# Changing a nanobody against the energy transducer TonB

The target is TonB from Cytophagales, possibly a single domain of it: MHKRMVSSGDFPPPDTDPSFAGGWEAYEAYIKKNIKYPEVARRNGTQGEVQIAFVVRKTGEITDVKVEKSVSAEIDAEATRLISEMPNWIPATVGAKPVSIRLLIPMKFSLP

The starting binder is a nanobody (VHH): EVQLVESGGGLVQAGGSLRLSCVASGITLSGSPGAWYRQPPGNERDWVATIKLGFQMLADSVKGRFTVSRDNAKNTLYLQMNSLEPEDTATYYCWDKQRGIWGQGTLVTVSS

The site on the target spans loop residues between K3 and P18, helix residues W24 and E28, and strand residues E68 and I101 to P106. Numbering runs sequentially along each chain, not by an antibody scheme. All structures and outcomes here are computed predictions, and none comes from an experiment.

Each mutant is made from, and compared with, the working design, meaning the best so far. Initially this is the starting nanobody, which has no reliably modelled position on the target.

## 1. L58Y and I101Y

Would L58Y in CDR2, together with I101Y in CDR3, likely compromise the binder's hold on the target?

Result: Yes, the predicted hold weakens. Both changes replace an aliphatic side chain with a larger aromatic one bearing a hydroxyl. Neither design docks convincingly, so contacts cannot explain the decline, and neither change can be singled out. Both are dropped.

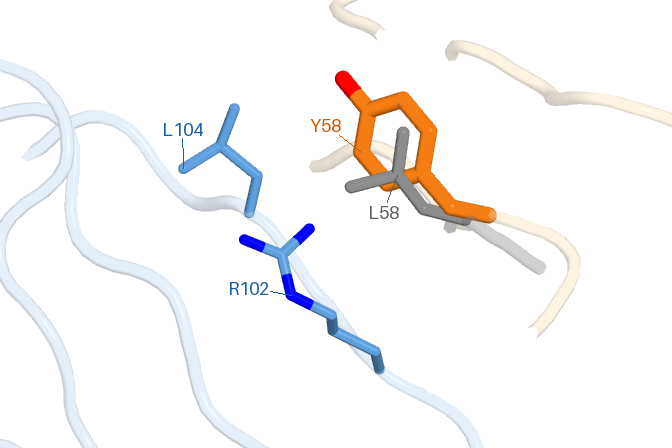
L58Y near target R102 and L104, with the old side chain gray, the new one orange and target residues blue, as in all close-ups. Dashes in these pictures mark polar contacts in a single prediction; the text follows the consensus of the predictions, so the two can differ.

## 2. T50M

Would you expect T50M in CDR2 to loosen the binder's hold?

Result: Yes, it is predicted to loosen. Methionine is longer and more flexible than threonine and lacks its hydroxyl. The binder's placement remains uncertain, leaving no trustworthy contacts to interpret. T50 stays.

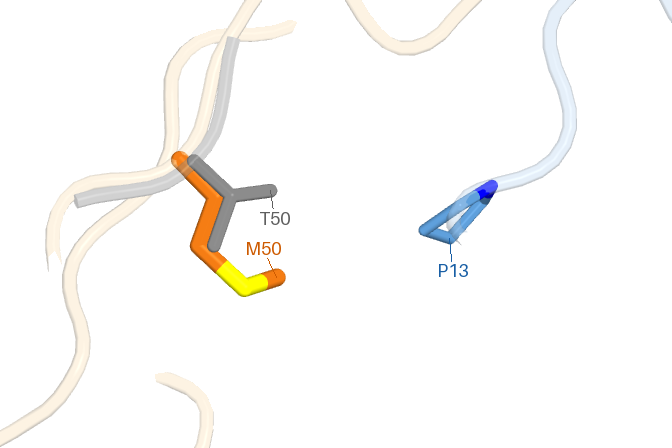
T50M near target P13.

## 3. M57Y

Is M57Y in CDR2 bad news for predicted binding?

Result: Yes, predicted binding suffers. A flexible hydrophobic chain gives way to a rigid ring, but without a dependable pose for either design, the cause is unclear. M57 stays.

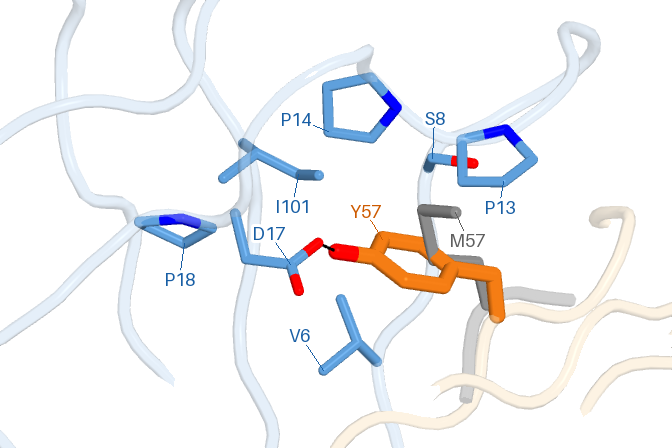
M57Y, with the old binder laid onto the new pose, near target V6, S8, P13, P14, D17, P18 and I101.

## 4. L58F

What is the predicted effect of L58F in CDR2 on binding?

Result: Positive, and strongly so. The binder now settles into a well-defined pose, in which F58 forms a main-chain hydrogen bond with target R102 and rests against target L104.

Leucine has the same backbone, so the advantage presumably comes from the ring, whose broad nonpolar face may steady CDR2 beside the target strand. This mutant becomes the working design.

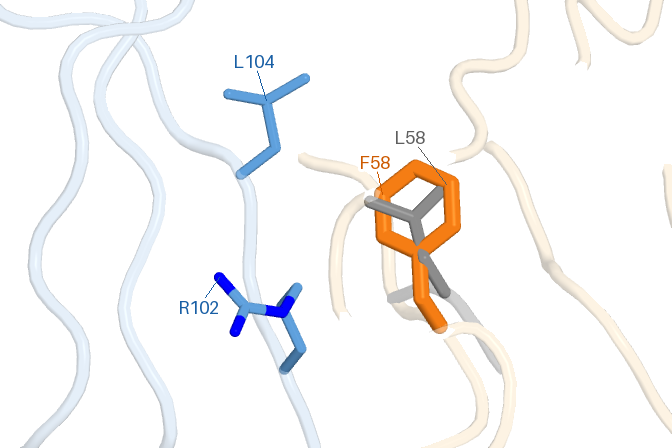
L58F beside target R102 and L104.

## 5. A59V

Would A59V in CDR2 be likely to compromise the hold?

Result: Unlikely; the hold probably stays about the same. Alanine already lies against target F11, and valine does likewise. The extra methyl groups seem to fit without adding anything useful, and A59 is retained.

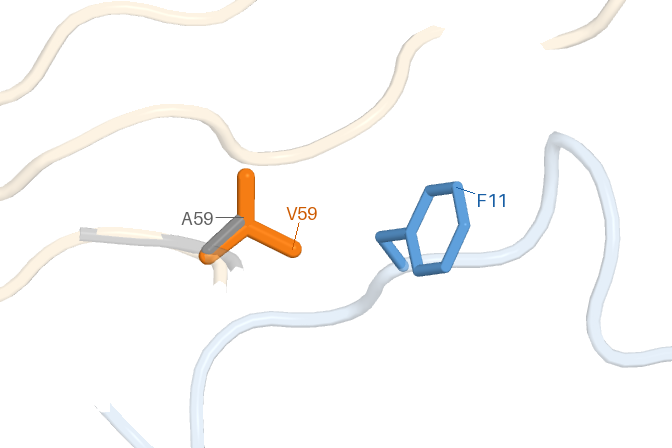
A59V beside target F11.

## 6. A59F

Would you expect A59F to loosen the binder's grip?

Result: Yes, the modelled grip loosens. Phenylalanine still meets target F11, but the binder shifts, bringing its E44 against target G9. Since alanine and valine perform alike, the ring may be too bulky to fit without displacing the binder. The change is discarded.

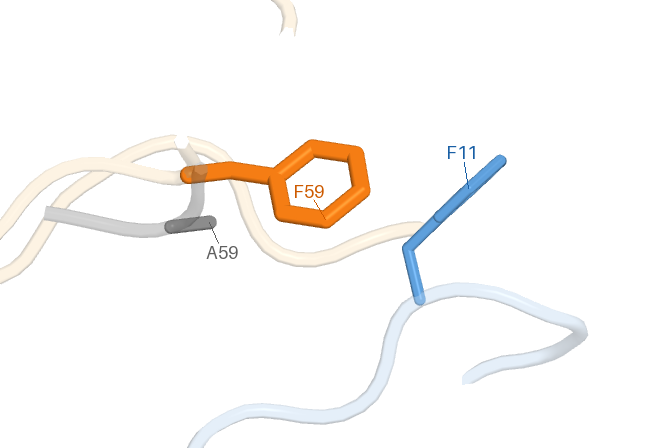
A59F beside target F11.

## 7. G54L and F58R

Is the CDR2 pair G54L and F58R bad news for predicted binding?

Result: Yes, binding is expected to suffer. G54 only grazes target I105 and P106, whereas L54 leans on target W24. R58 keeps the contact with target L104 and forms a salt bridge with target E68, but loses the backbone hydrogen bond to target R102.

The pose also moves, and binder M57 leaves target D17. The new contacts apparently fail to compensate, though the cost cannot be assigned to one change. Neither is kept.

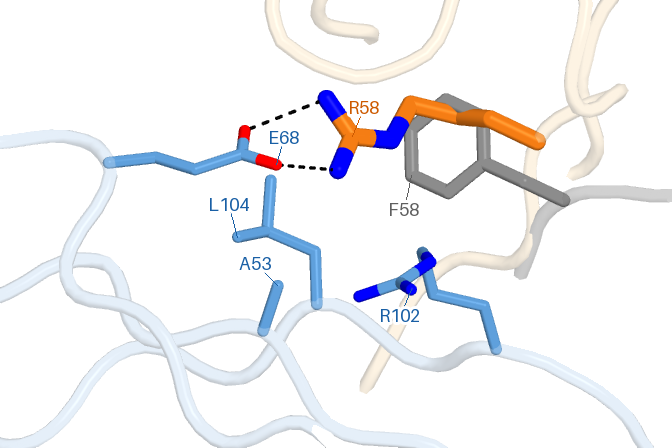
F58R with target A53, E68, R102 and L104.

## 8. G54R

What is the expected effect of G54R on binding?

Result: Positive. Where glycine scarcely reaches the target, arginine lies along target W24 and forms a salt bridge with target E28. Its long side chain suits this helix, offering surface to the aromatic ring and a positive tip to the acid.

These gains appear to outweigh the loss of contact between binder F58 and target L104. G54R joins L58F in the working design.

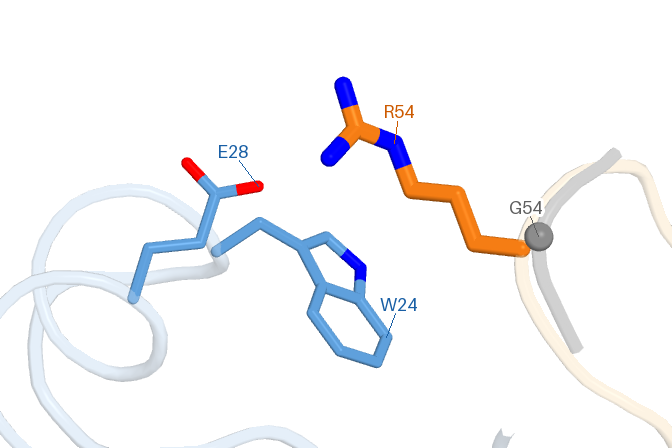
G54R with target W24 and E28.

## 9. Q98Y and G100Q

Would Q98Y and G100Q in CDR3 likely weaken the hold?

Result: Unlikely; the predicted hold is essentially unchanged. Position 98 makes no lasting target contact as either residue. G100 brushes target H2 and K3, and Q100 gives up even that. This stretch seems to contribute little, and the pair is not adopted.

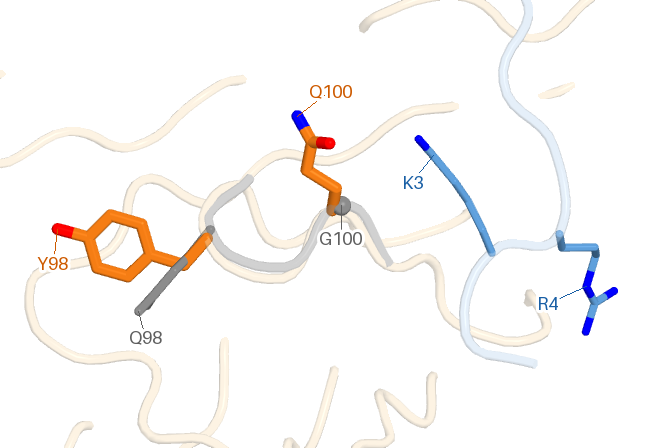
G100Q and Q98Y near target K3 and R4.

## 10. F58Y

Would you expect F58Y to loosen the binder's hold?

Result: Yes, it loosens in the model. Both residues hydrogen-bond to target R102 through the backbone and lie against it, but in the mutant, binder framework residue W47 loses touch with target P12.

Tyrosine adds only a hydroxyl, which may be awkward to accommodate and may subtly alter how the binder sits. F58 stays.

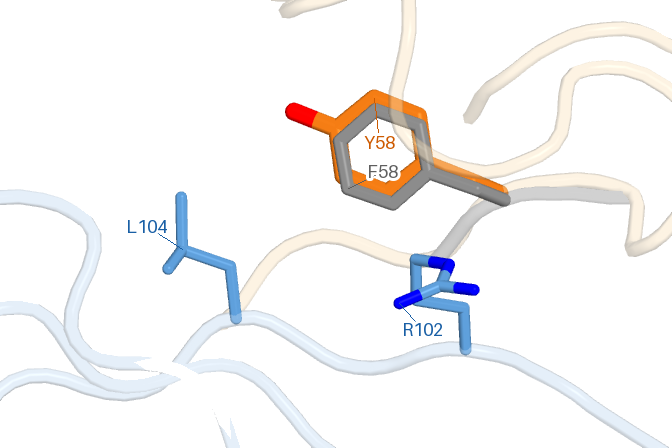
F58Y beside target R102 and L104.

## 11. I101Y

Is the binder's I101Y, taken alone, bad news for predicted binding?

Result: No, the prediction is about neutral. Isoleucine and tyrosine both rest against target H2, so the ring finds no new partner. Because the working design has changed since mutant 1, this does not settle what caused that decline. The binder keeps I101.

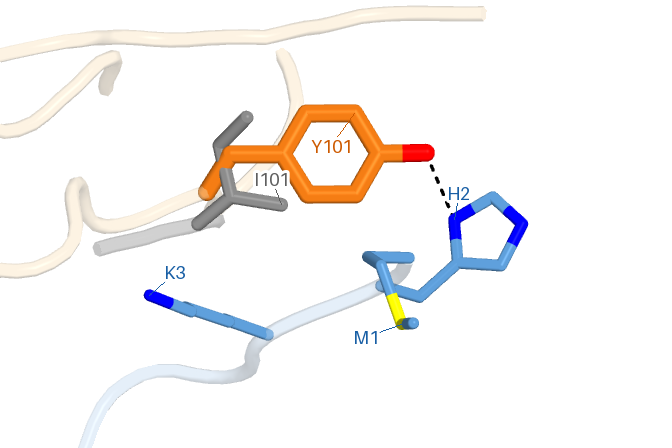
Binder I101Y near target M1, H2 and K3.

## 12. F55S

How is F55S in CDR2 predicted to affect binding?

Result: Negatively. F55 nestles against target D17, L103 and I105, spanning loop and strand. Serine loses these contacts and touches target W24 instead. A small polar side chain probably cannot cover the hydrophobic surface of L103 and I105. F55 is retained.

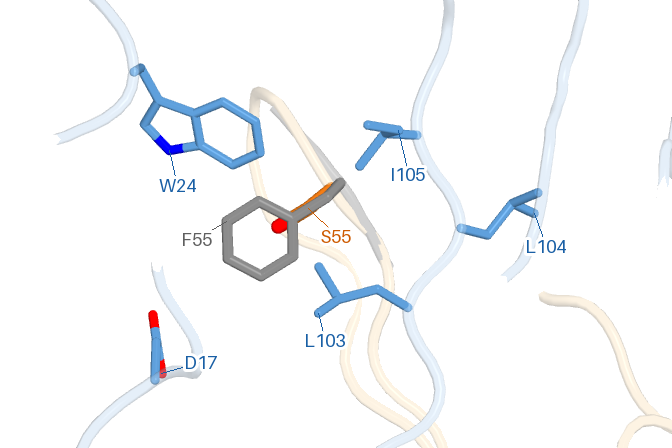
F55S among target D17, W24, L103, L104 and I105.

## 13. F55D

Would F55D likely compromise the binder's hold?

Result: Yes, the predicted hold weakens severely. Like serine, aspartate trades the ring's contacts for one with target W24. A new backbone hydrogen bond between binder R45 and target G9 does not make up for it.

Charge plausibly explains the steeper fall: a carboxylate is costly to place by hydrophobic residues and may be repelled by target D17. The change is discarded.

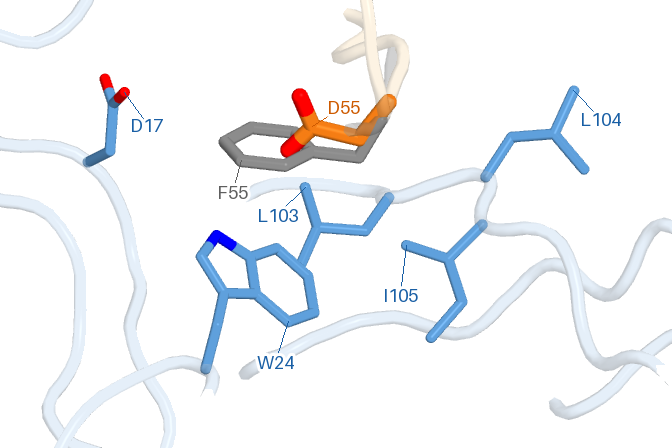
F55D among target D17, W24, L103, L104 and I105.

## 14. F55I and F58L

Would you expect F55I with F58L to loosen the hold?

Result: Yes, a looser hold is predicted. I55 keeps target I105 and reaches W24, but lets go of D17 and L103. L58 preserves both the backbone bond and the close contact with target R102.

Elsewhere, binder R54 leaves target W24 and E28 for contact with P106 and a salt bridge with E49. Binder D60 pairs with target R57, while binder M57 loses target P14. Hydrophobic character alone seems insufficient to replace the rings, although their separate contributions are unresolved. Both phenylalanines stay.

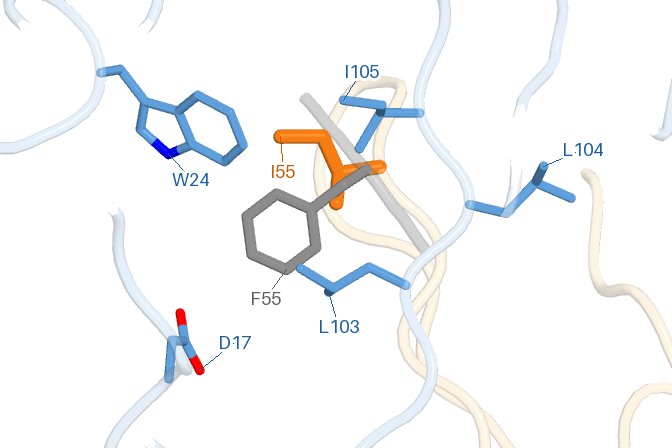
F55I among target D17, W24, L103, L104 and I105.

## 15. L53P and Q56S

Are L53P and Q56S in CDR2 bad news for predicted binding?

Result: No, good news: predicted binding rises. Position 53 has no persistent target contact before or after. S56 keeps glutamine's backbone hydrogen bond with target L104 but no longer lies against that residue, and binder F58 regains its contact there. Binder D46 loses a hydrogen bond to the backbone of target D10.

Serine may leave room for F58, and proline may stiffen the loop, but neither is tested alone. Both enter the working design.

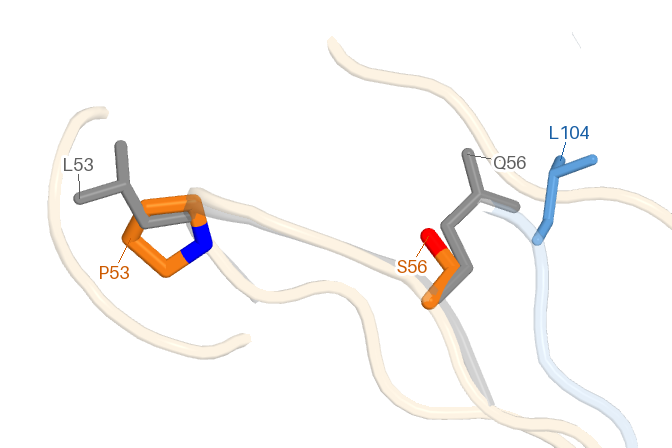
Q56S and L53P with target L104.

## 16. K97D

What does K97D in CDR3 do to predicted binding?

Result: Little. Neither lysine nor aspartate engages the target consistently, which probably explains why reversing the charge is tolerated. Binder E44 picks up a contact with target G9, without evident benefit. K97 stays.

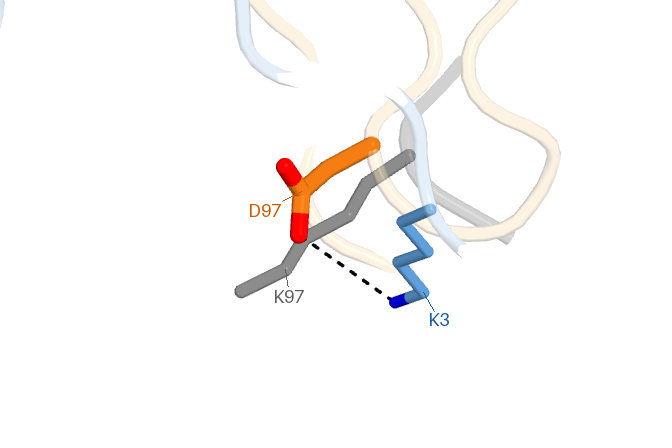
K97D near target K3.

## 17. S32L and G34L

Would S32L and G34L in CDR1 likely compromise the hold?

Result: Unlikely; it probably stays much the same. Neither position makes sustained contact with the target, before or after, so the added hydrophobic bulk has no target surface to cover. The pair is left out.

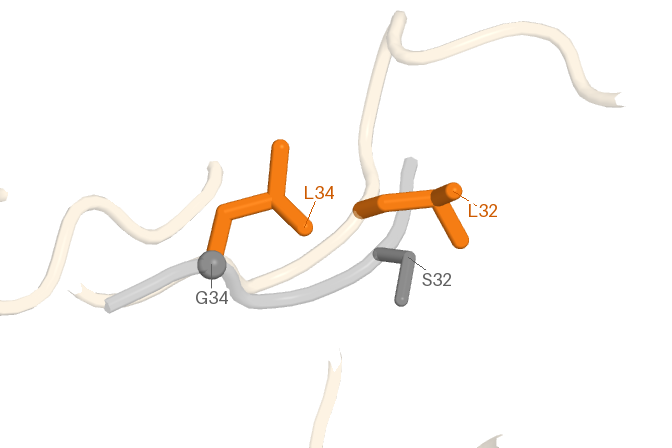
S32L and G34L, with no target residue close enough to be drawn.

## 18. K52H and F58Y

Would you expect K52H and F58Y, both in CDR2, to loosen the grip?

Result: Yes, the computed grip loosens. K52 forms a salt bridge with target D17, which the shorter, mostly uncharged histidine hardly reaches. Y58 keeps the backbone bond to target R102 but no longer rests against R102 or L104. Binder F55 also loses target D17.

F58Y is unfavorable alone in mutant 10, so the cost of losing the salt bridge remains uncertain. Neither change is kept.

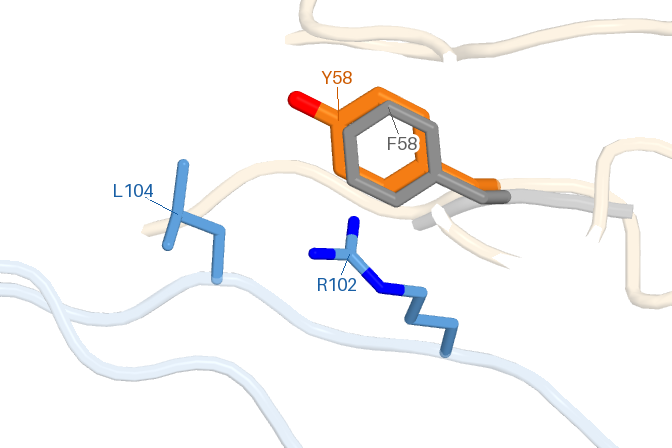
F58Y beside target R102 and L104.

## 19. K52V and S56R

Is the CDR2 pair K52V and S56R bad news for predicted binding?

Result: Yes, predicted binding suffers badly. Valine cannot form the salt bridge and only skims target D17. R56 keeps the backbone bond to target L104, lies against that residue and adds a hydrogen bond to target Q51.

The pose shifts, and binder D60 gains a salt bridge with target R102. However, binder D46 loses contact with target F11, binder W47 loses its backbone bond to the same residue, and binder F58 no longer leans on target R102. The missing charge, the added bulk or both could be responsible. The pair is discarded.

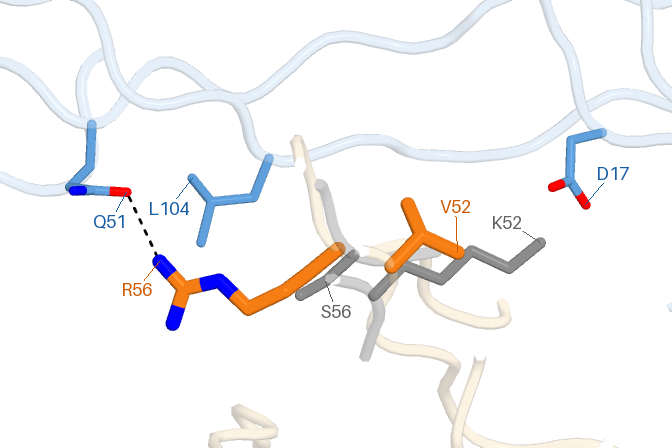
S56R and K52V with target D17, Q51 and L104.

## The final design

The best design overall is mutant 15, carrying L53P, G54R, Q56S and L58F: EVQLVESGGGLVQAGGSLRLSCVASGITLSGSPGAWYRQPPGNERDWVATIKPRFSMFADSVKGRFTVSRDNAKNTLYLQMNSLEPEDTATYYCWDKQRGIWGQGTLVTVSS

Its predicted binding is far better than the starting nanobody's, and its interface is modelled with confidence.

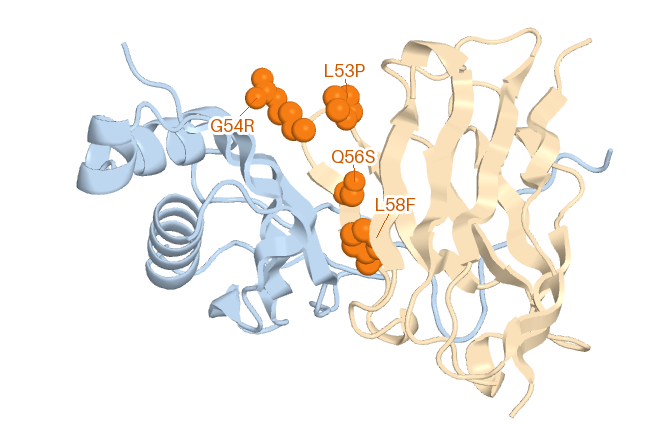
The whole final complex, with the target pale blue, the binder pale orange and the side chains that differ from the start as orange spheres.

## What this target wants from a binder

The predictions favor an interface built on CDR2, with the backbones of binder positions 56 and 58 hydrogen-bonded to target L104 and R102. Phenylalanine is preferred at 58, against those same residues, and at 55, against target D17, L103 and I105. Arginine at 54 suits target W24 and E28. Lysine at 52 pairs with target D17, while serine at 56 and proline at 53 are favored together; none of these three is tested in isolation.

Binder M57 adds hydrophobic bulk against target P14, D17, P18, I101 and L103. The framework also takes part: binder W47 bonds to the backbone of target F11 and covers P12 to P14 and I101, binder D46 meets target F11, and binder W102 meets target V6.

The predictions disfavor small polar or especially acidic residues at 55, tyrosine at 58, a bulky ring at 59, and removing the charge at 52 while enlarging 56. The changes confined to CDR1 or CDR3 make little difference, and new salt bridges bring no predicted net gain when they come with lost contacts along the target's strand and loop.